# Reading the interface of a minibinder for Candida albicans dihydrofolate reductase

The starting design is a 63-residue minibinder whose three helices lie against dihydrofolate reductase from Candida albicans.

Target sequence: MSKPNVAIIVAALKPALGIGYKGKMPWRLRKEIRYFKDVTTRTTKPNTRNAVIMGRKTWESIPQKFRPLPDRLNIILSRSYENKIIDDNIIHASSIESSLNLVSDVERVFIIGGAEIYNELINNSLVSHLLITEIEHPSPESIEMDTFLKFPLESWTKQPKSELQKFVGDTVLEDDIKEGDFTYNYTLWTRK

Starting binder: LLERLRKDAKEIIRFGKNGPYRNALIVFLDYYAARREDEDMDEDDYYDLVIDTFWDVLDELNQ

Structure prediction before any mutation:
């Protein structure tokens, strides 16, 4: 059984690729939230679902009522975890590799954060795609940030919009979306 | 519906206070999308209500 390719999905403020300040998102991007839900949930093969990978800290920030994320297999990573199927919708694992050995009927795998997980897993060869929502602001230095993506994007190729459209299927891809003072675009990247 | 949305938004925002907020809205929207009970409201309007309620509650709690 071949291992599925893994994508990172994240929104970041250019140019420094900031993603947060004191645990908060500094933007309110209505269409980006719906994009995230659609892209991580949509499958093309019958009787399959996608999986989402998150760090233990992210998982624990969600009240039990609202977890797991519906319609997707939830994989929670912690170095201290035994590799274990908790139930049909929840897997604990100590690595991305060991988690993928436990899954079946998963079409795509998305890494959804947080920052430590993003910055560790970007260097894992199983990560084949980046879905980066590139956010711009007229004065990005005026926006306080303490959390950044440390991605070696010189080793990655930004794909044309047509390749992103193939990846996301029927999802509508608007250009230069404006919400407040922020403008953003969805992008797909693959390894060189 | 609005009273329930506001109560749940308060819960998820307060719970995530010591951790990142980045996925709280996504989780909230996912929960209410799976539980959609209103056959007459347009889907886009329903999602907007969920999102706007979250933002409104966040603003109230940050005062």
């Amino acid at each position: 059984m071949s291992k599925p390719n893994v994508a990172i999905i994240v929104a970041a403020l250019k140019p420094a690729l900031g993603i947060g300040y004191k645990g908060k998102m500094p933007w309110r991007l209505r269409k980006e939230i719906r994009y995230f839900k659609d892209v991580t949930t949509r499958t093309t093969k019958p009787n399959t679902r996608n999986a989402v990978i998150m760090g233990r800290k992210t998982w624990e920030s969600i009240p039990q009522k609202f977890r797991p994320l519906p319609d997707r297999l939830n994989i929670i990573l912690s170095r201290s975890y035994e590799n274990k199927i908790i139930d049909d919708n929840i897997i604990h694992a100590s690595s991305i590799e060991s988690s993928l050995n436990l899954v079946s009927d998963v079409e795509r795998v998305f890494i959804i954060g947080g920052a430590e997980i993003y910055n560790e897993l970007i260097n894992n060869s199983l990560v084949s795609h980046l879905l980066i929502t590139e956010i711009e602001h007229p004065s990005p230095e005026s926006i306080e940030m303490d959390t950044f993506l440390k991605f070696p994007l010189e080793s990655w190729t930004k794909q044309p919009k047509s390749e992103l459209q193939k990846f996301v299927g029927d999802t509508v891809l608007e250009d230069d979306i404006k919400e407040g003072d922020f403008t953003y675009n969805y992008t797909l990247w693959t390894r060189k | 519906l609005l009273e329930r949305l506001r109560k749940d938004a308060k819960e998820i925002i307060r719970f995530g206070k010591n951790g990142p907020y980045r996925n709280a809205l996504i989780v909230f929207l996912d929960y209410y999308a799976a539980r959609r009970e209103d056959e007459d409201m347009d889907e886009d309007d329903y999602y907007d209500l969920v999102i706007d309620t979250f933002w409104d509650v966040l603003d109230e709690l940050n005062q």

Helix 1 covers the target's P63 and F66. Helix 2 meets hydrophobic target residues, including I33, F36 and I62, while helix 3 pairs acidic side chains with the target's R28, R30 and R34. All structures and outcomes here are computed, and none is confirmed by experiment.

## 1. Position 30

Would changing D to S at position 30 hurt the binder's grip?

Prediction: No, it should improve it. A salt bridge with target R72 becomes a hydrogen bond, and binder L29 gains contact with target I33 and R34. The smaller serine may let the helix settle closer. This variant becomes the parent, the base for further changes.

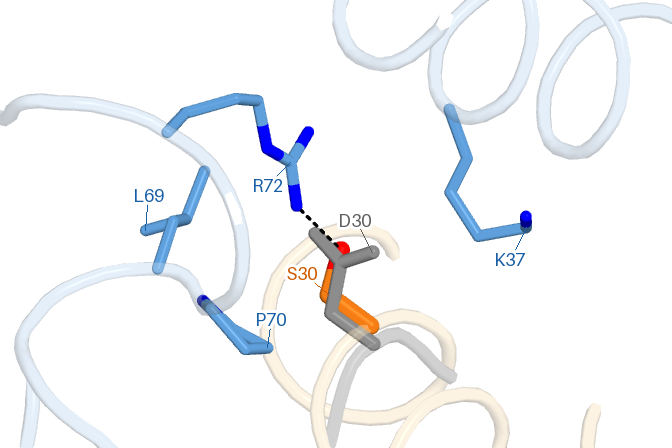
D to S at position 30 beside target K37, P70 and R72, with the old side chain gray, the new orange and target residues blue. These views use one predicted model apiece and draw its polar contacts as dashes; the text goes by what most predictions agree on, which may be fewer bonds.

## 2. Positions 20, 30 and 47

Is the binder improved by P to Q at position 20, S to R at 30 and Y to E at 47?

Prediction: It appears not; binding worsens greatly, and the parent stays. Binder R30 and E47 both form salt bridges, but the arginine also sits near target R72, and binder L29 loses its new packing. Repulsion and crowding may outweigh the gains.

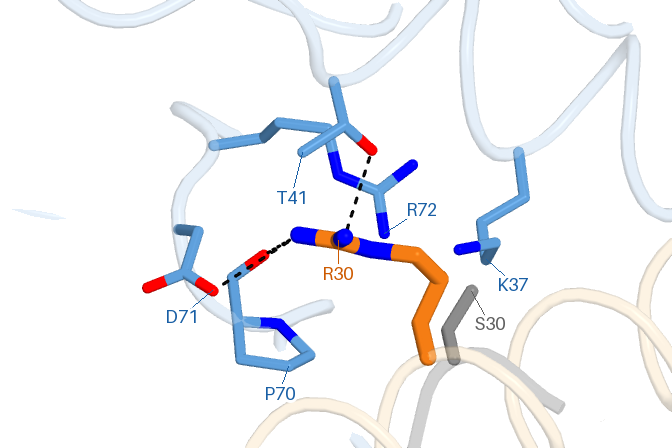
S to R at position 30 among target T41, D71 and R72.

## 3. Positions 14 and 47

Do R to E at position 14 and Y to D at 47 raise affinity?

Prediction: No, affinity is about unchanged. Position 14 has no lasting target contact. Binder D47 pairs with target K37 but approaches the target's negative D38, effects that may cancel. Neither change is kept.

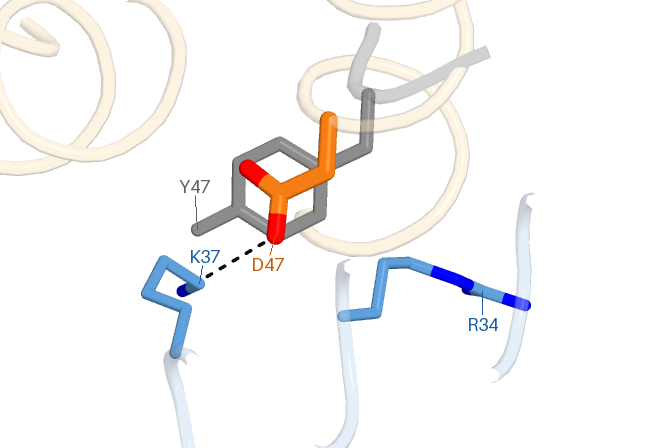
Y to D at position 47 beside target R34 and K37.

## 4. Positions 26, 31 and 47

Do I to W at position 26, Y to D at 31 and Y to Q at 47 undermine the parent?

Prediction: Yes, binding weakens, so the parent stands. Binder W26 reaches target I112 and binder Q47 still meets target R34, but position 31 loses target K65. Tryptophan's bulk or the missing tyrosine rings could be responsible.

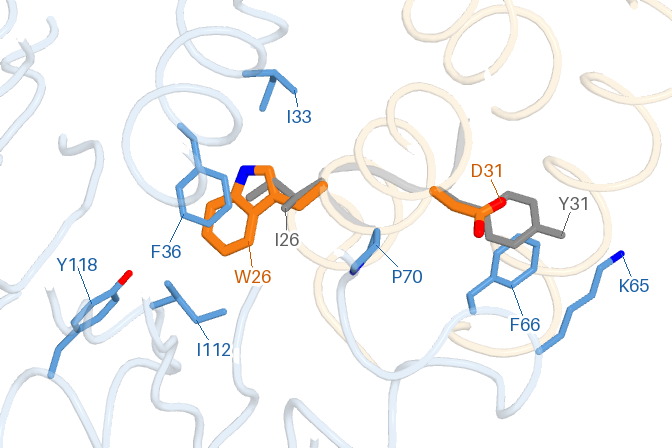
I to W at position 26 and Y to D at 31, with target F36, K65, F66 and I112.

## 5. Positions 21, 27 and 30

Would Y to E at position 21, V to A at 27 and S to D at 30 loosen the binder's hold?

Prediction: No, they should tighten it. Binder D30 forms salt bridges with target K37 and R72, and binder E21 makes a backbone hydrogen bond to target G23. These may outweigh the smaller alanine's lost contact with target F66. All three changes carry forward.

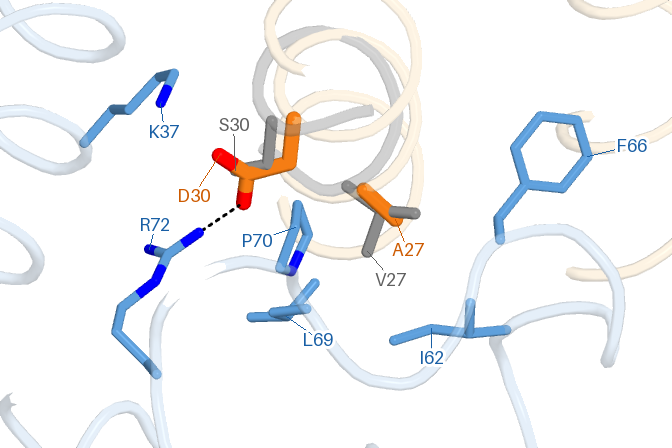
S to D at position 30 and V to A at 27, with target K37, I62, F66 and R72.

## 6. Positions 16 and 47

Is the binder improved by G to S at position 16 and Y to D at 47?

Prediction: It appears so, slightly. The serine hydrogen-bonds to the backbone of target S61, while binder D47 takes over the salt bridge to target K37 from binder D30. Since D47 brings no gain in variant 3, serine is the likelier contributor. Both are kept.

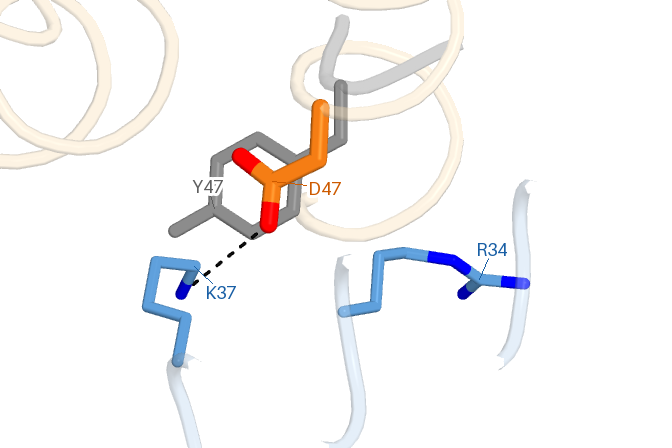
Y to D at position 47 near target R34 and K37.

## 7. Position 20

Is P to T at position 20 a gain-of-affinity change?

Prediction: No, affinity stays level. Threonine rests against target G23, which proline only grazes, but this loop contact seems to add little. The parent remains.

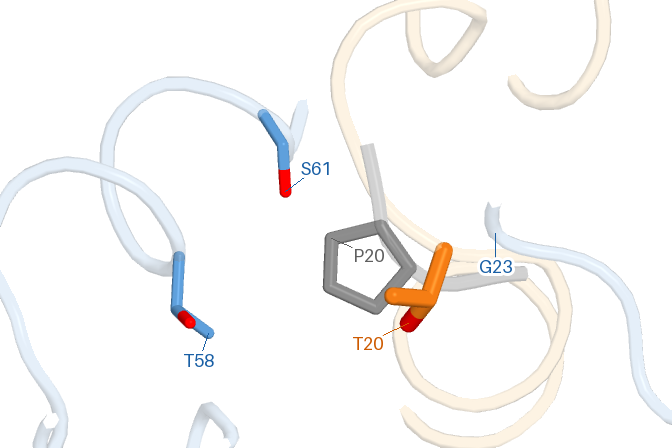
P to T at position 20 with target G23, T58 and S61.

## 8. Position 39

Does E to Y at position 39 undermine the parent?

Prediction: No, the variant keeps pace. Neither side chain engages the target consistently from this loop, probably explaining the tolerance. The change is set aside.

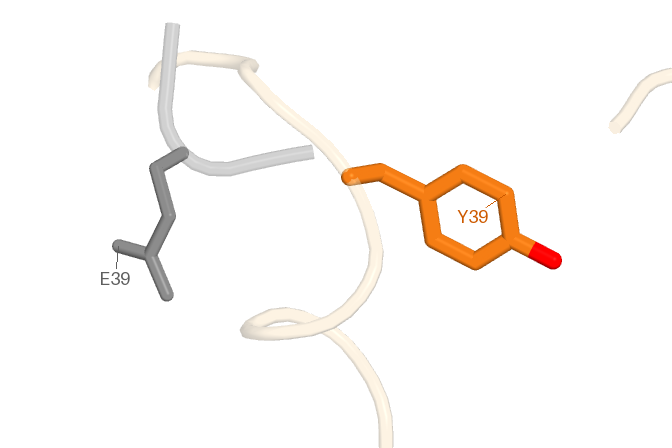
E to Y at position 39, with the old binder overlaid on the new pose and no target residue close enough to draw.

## 9. Positions 47 and 48

Would D to W at position 47 and D to Q at 48 hurt the binder's grip?

Prediction: Yes, they would weaken binding. Their salt bridges to target K37 and R34 disappear, and glutamine only brushes target R30. Tryptophan's contact with target R34 apparently cannot compensate, and the parent stays.

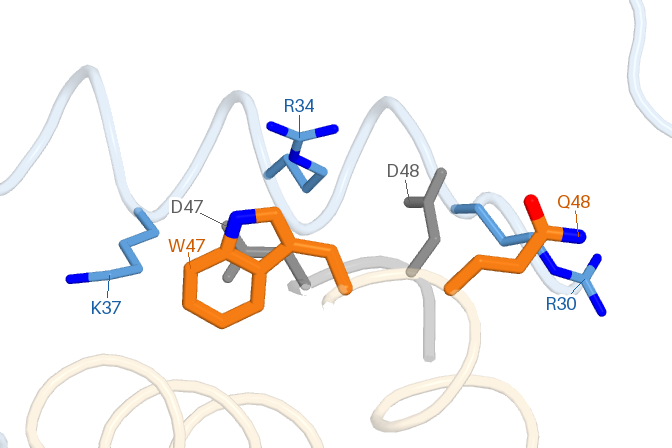
D to W at position 47 and D to Q at 48, facing target R30, R34 and K37.

## 10. Positions 15, 19 and 30

Is the binder improved by F to H at position 15, G to E at 19 and D to S at 30?

Prediction: It appears not; little changes. Histidine keeps phenylalanine's contacts and hydrogen-bonds to the backbone of target E60, while glutamate pairs with target K57. Giving up the salt bridge to target R72 may offset these additions. None is kept.

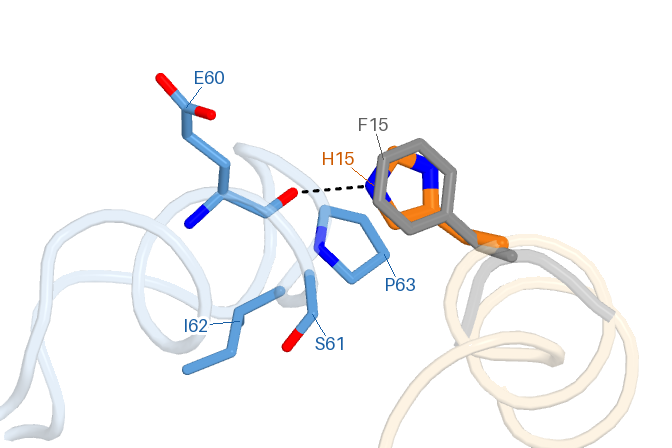
F to H at position 15 against target E60, S61, I62 and P63.

## 11. Positions 23, 29 and 48

Do N to M at position 23, L to F at 29 and D to F at 48 raise affinity?

Prediction: Yes, affinity improves. Methionine reaches beyond target T58 to the hydrophobic I62 and I112. Binder F29 spans target I33, R34 and K37, where leucine meets only K37. Binder F48 gives up a salt bridge and lies along target R30 and R34. Broader nonpolar packing plausibly explains the gain, and this variant becomes the parent.

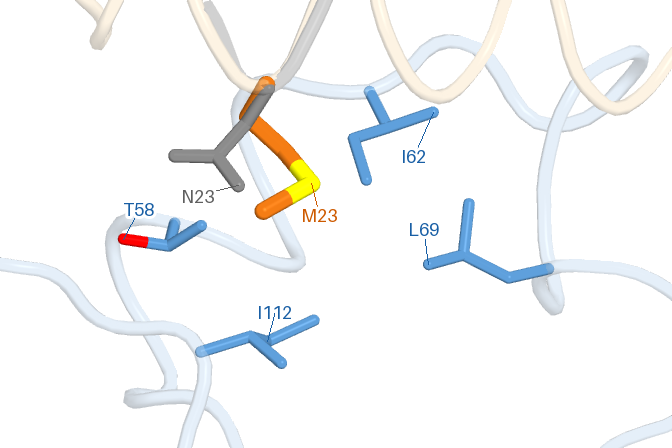
N to M at position 23 among target T58, I62, L69 and I112.

## 12. Positions 16, 29 and 30

Do S to G at position 16, F to L at 29 and D to S at 30 undermine the parent?

Prediction: No, the variant keeps pace, without replacing it. Leucine here touches the same target residues as phenylalanine. The hydrogen bond to target S61 and salt bridge to target R72 go, while binder D47 regains target K37, perhaps compensating.

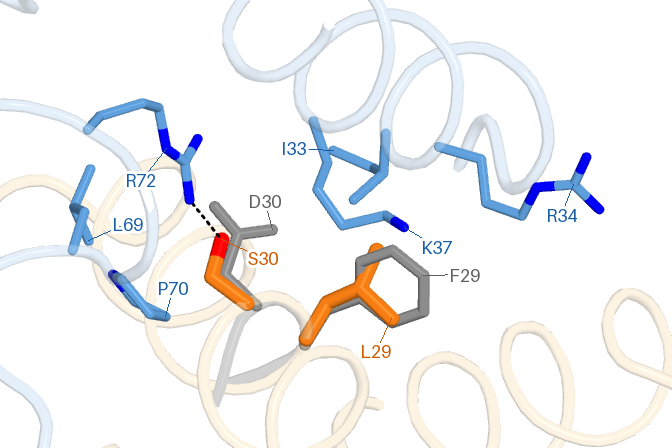
F to L at position 29 and D to S at 30, with target I33, R34, K37 and R72.

## 13. Positions 21, 41 and 48

Would E to Y at position 21, M to I at 41 and F to D at 48 loosen the binder's hold?

Prediction: Yes, binding should weaken, so the parent stands. Tyrosine lacks glutamate's hydrogen bond to the backbone of target M25. Binder D48 pairs with target R34, but binder D44 and D47 lose their bridges to it. Either loss could matter; position 41 makes no stable contact.

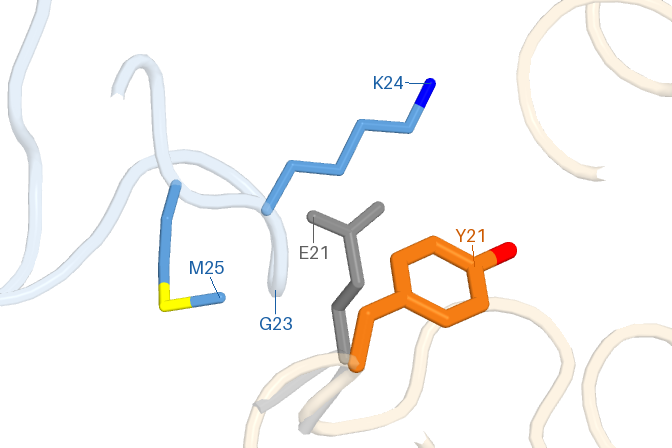
E to Y at position 21 beside target G23, K24 and M25.

## 14. Positions 22 and 55

Is the binder improved by R to Y at position 22 and W to Y at 55?

Prediction: It appears not; binding is similar. Binder Y22 swaps a salt bridge with target E32 for a hydrogen bond and adds contact with target I33 and F36, while position 55 loses target M25. The trade seems even, and the parent remains.

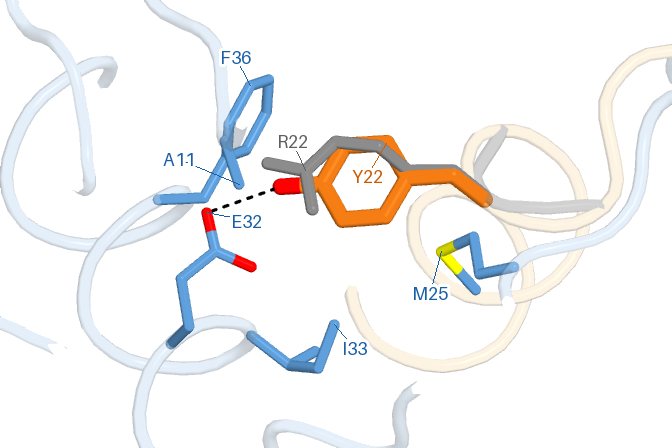
R to Y at position 22 among target M25, E32, I33 and F36.

## 15. Positions 27, 29 and 55

Do A to V at position 27, F to L at 29 and W to F at 55 raise affinity?

Prediction: No, affinity holds steady. Positions 29 and 55 keep their partners. Valine adds target F66 and L69, but binder I26 loses L69, so packing may simply be redistributed. The parent stays.

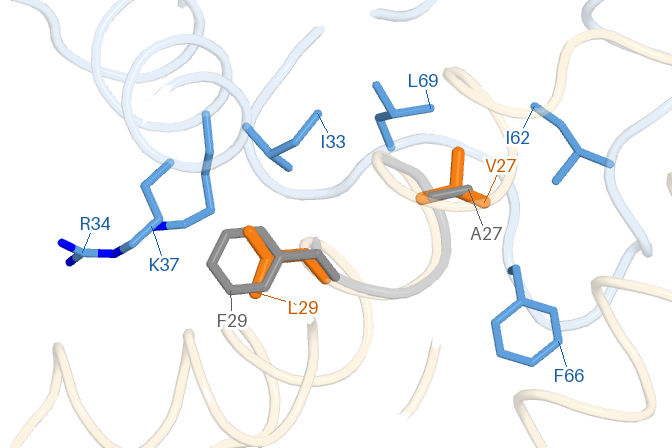
F to L at position 29 and A to V at 27, with target I33, K37, F66 and L69.

## 16. Positions 8, 31 and 48

Do D to Q at position 8, Y to N at 31 and F to D at 48 undermine the parent?

Prediction: No, the variant roughly matches it. Glutamine hydrogen-bonds to target K65, whose salt bridge passes to binder E11. Asparagine loses target K65 but bonds to the backbone of target F66, and aspartate pairs with target R30 and R34. These polar contacts may replace the aromatic packing. None of the changes is kept.

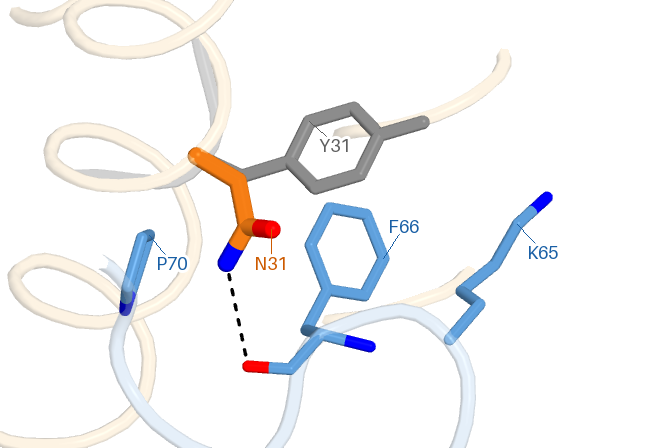
Y to N at position 31 beside target K65, F66 and P70.

## What this target wants from a binder

Variant 11 is the best design, predicted to bind far better than the start. It carries the new residues S16, E21, M23, A27, F29, D47 and F48.

Final binder: LLERLRKDAKEIIRFSKNGPERMALIAFFDYYAARREDEDMDEDDYDFLVIDTFWDVLDELNQ

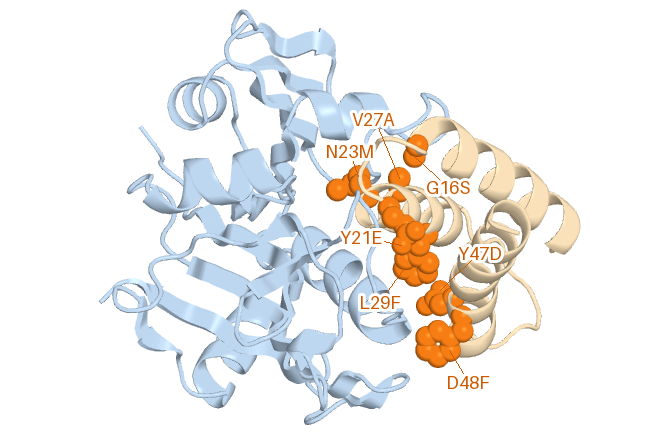
The final complex, with the target pale blue, the binder pale orange and side chains that differ from the start as orange spheres.

The predictions favor a nonpolar center. Binder positions 23, 25, 26, 27 and 29 cover target I33, F36, I62, L69 and I112, with methionine at 23 and either leucine or phenylalanine at 29. Alongside, binder I12 and a ring at 15 cover target P63, and an aromatic at 55 meets target R28.

Around that center, they favor acids at binder positions 44, 47, 52 and 59 facing the target's arginines, glutamate at 21 for backbone hydrogen bonding, aspartate or serine at 30, and phenylalanine or aspartate at 48.

They disfavor variants that put arginine beside target R72, replace both acids at binder positions 47 and 48, combine tryptophan at 26 with aspartate at 31, or restore Y21 and D48 together. Because most changes come in groups, these residue-level preferences remain inferences.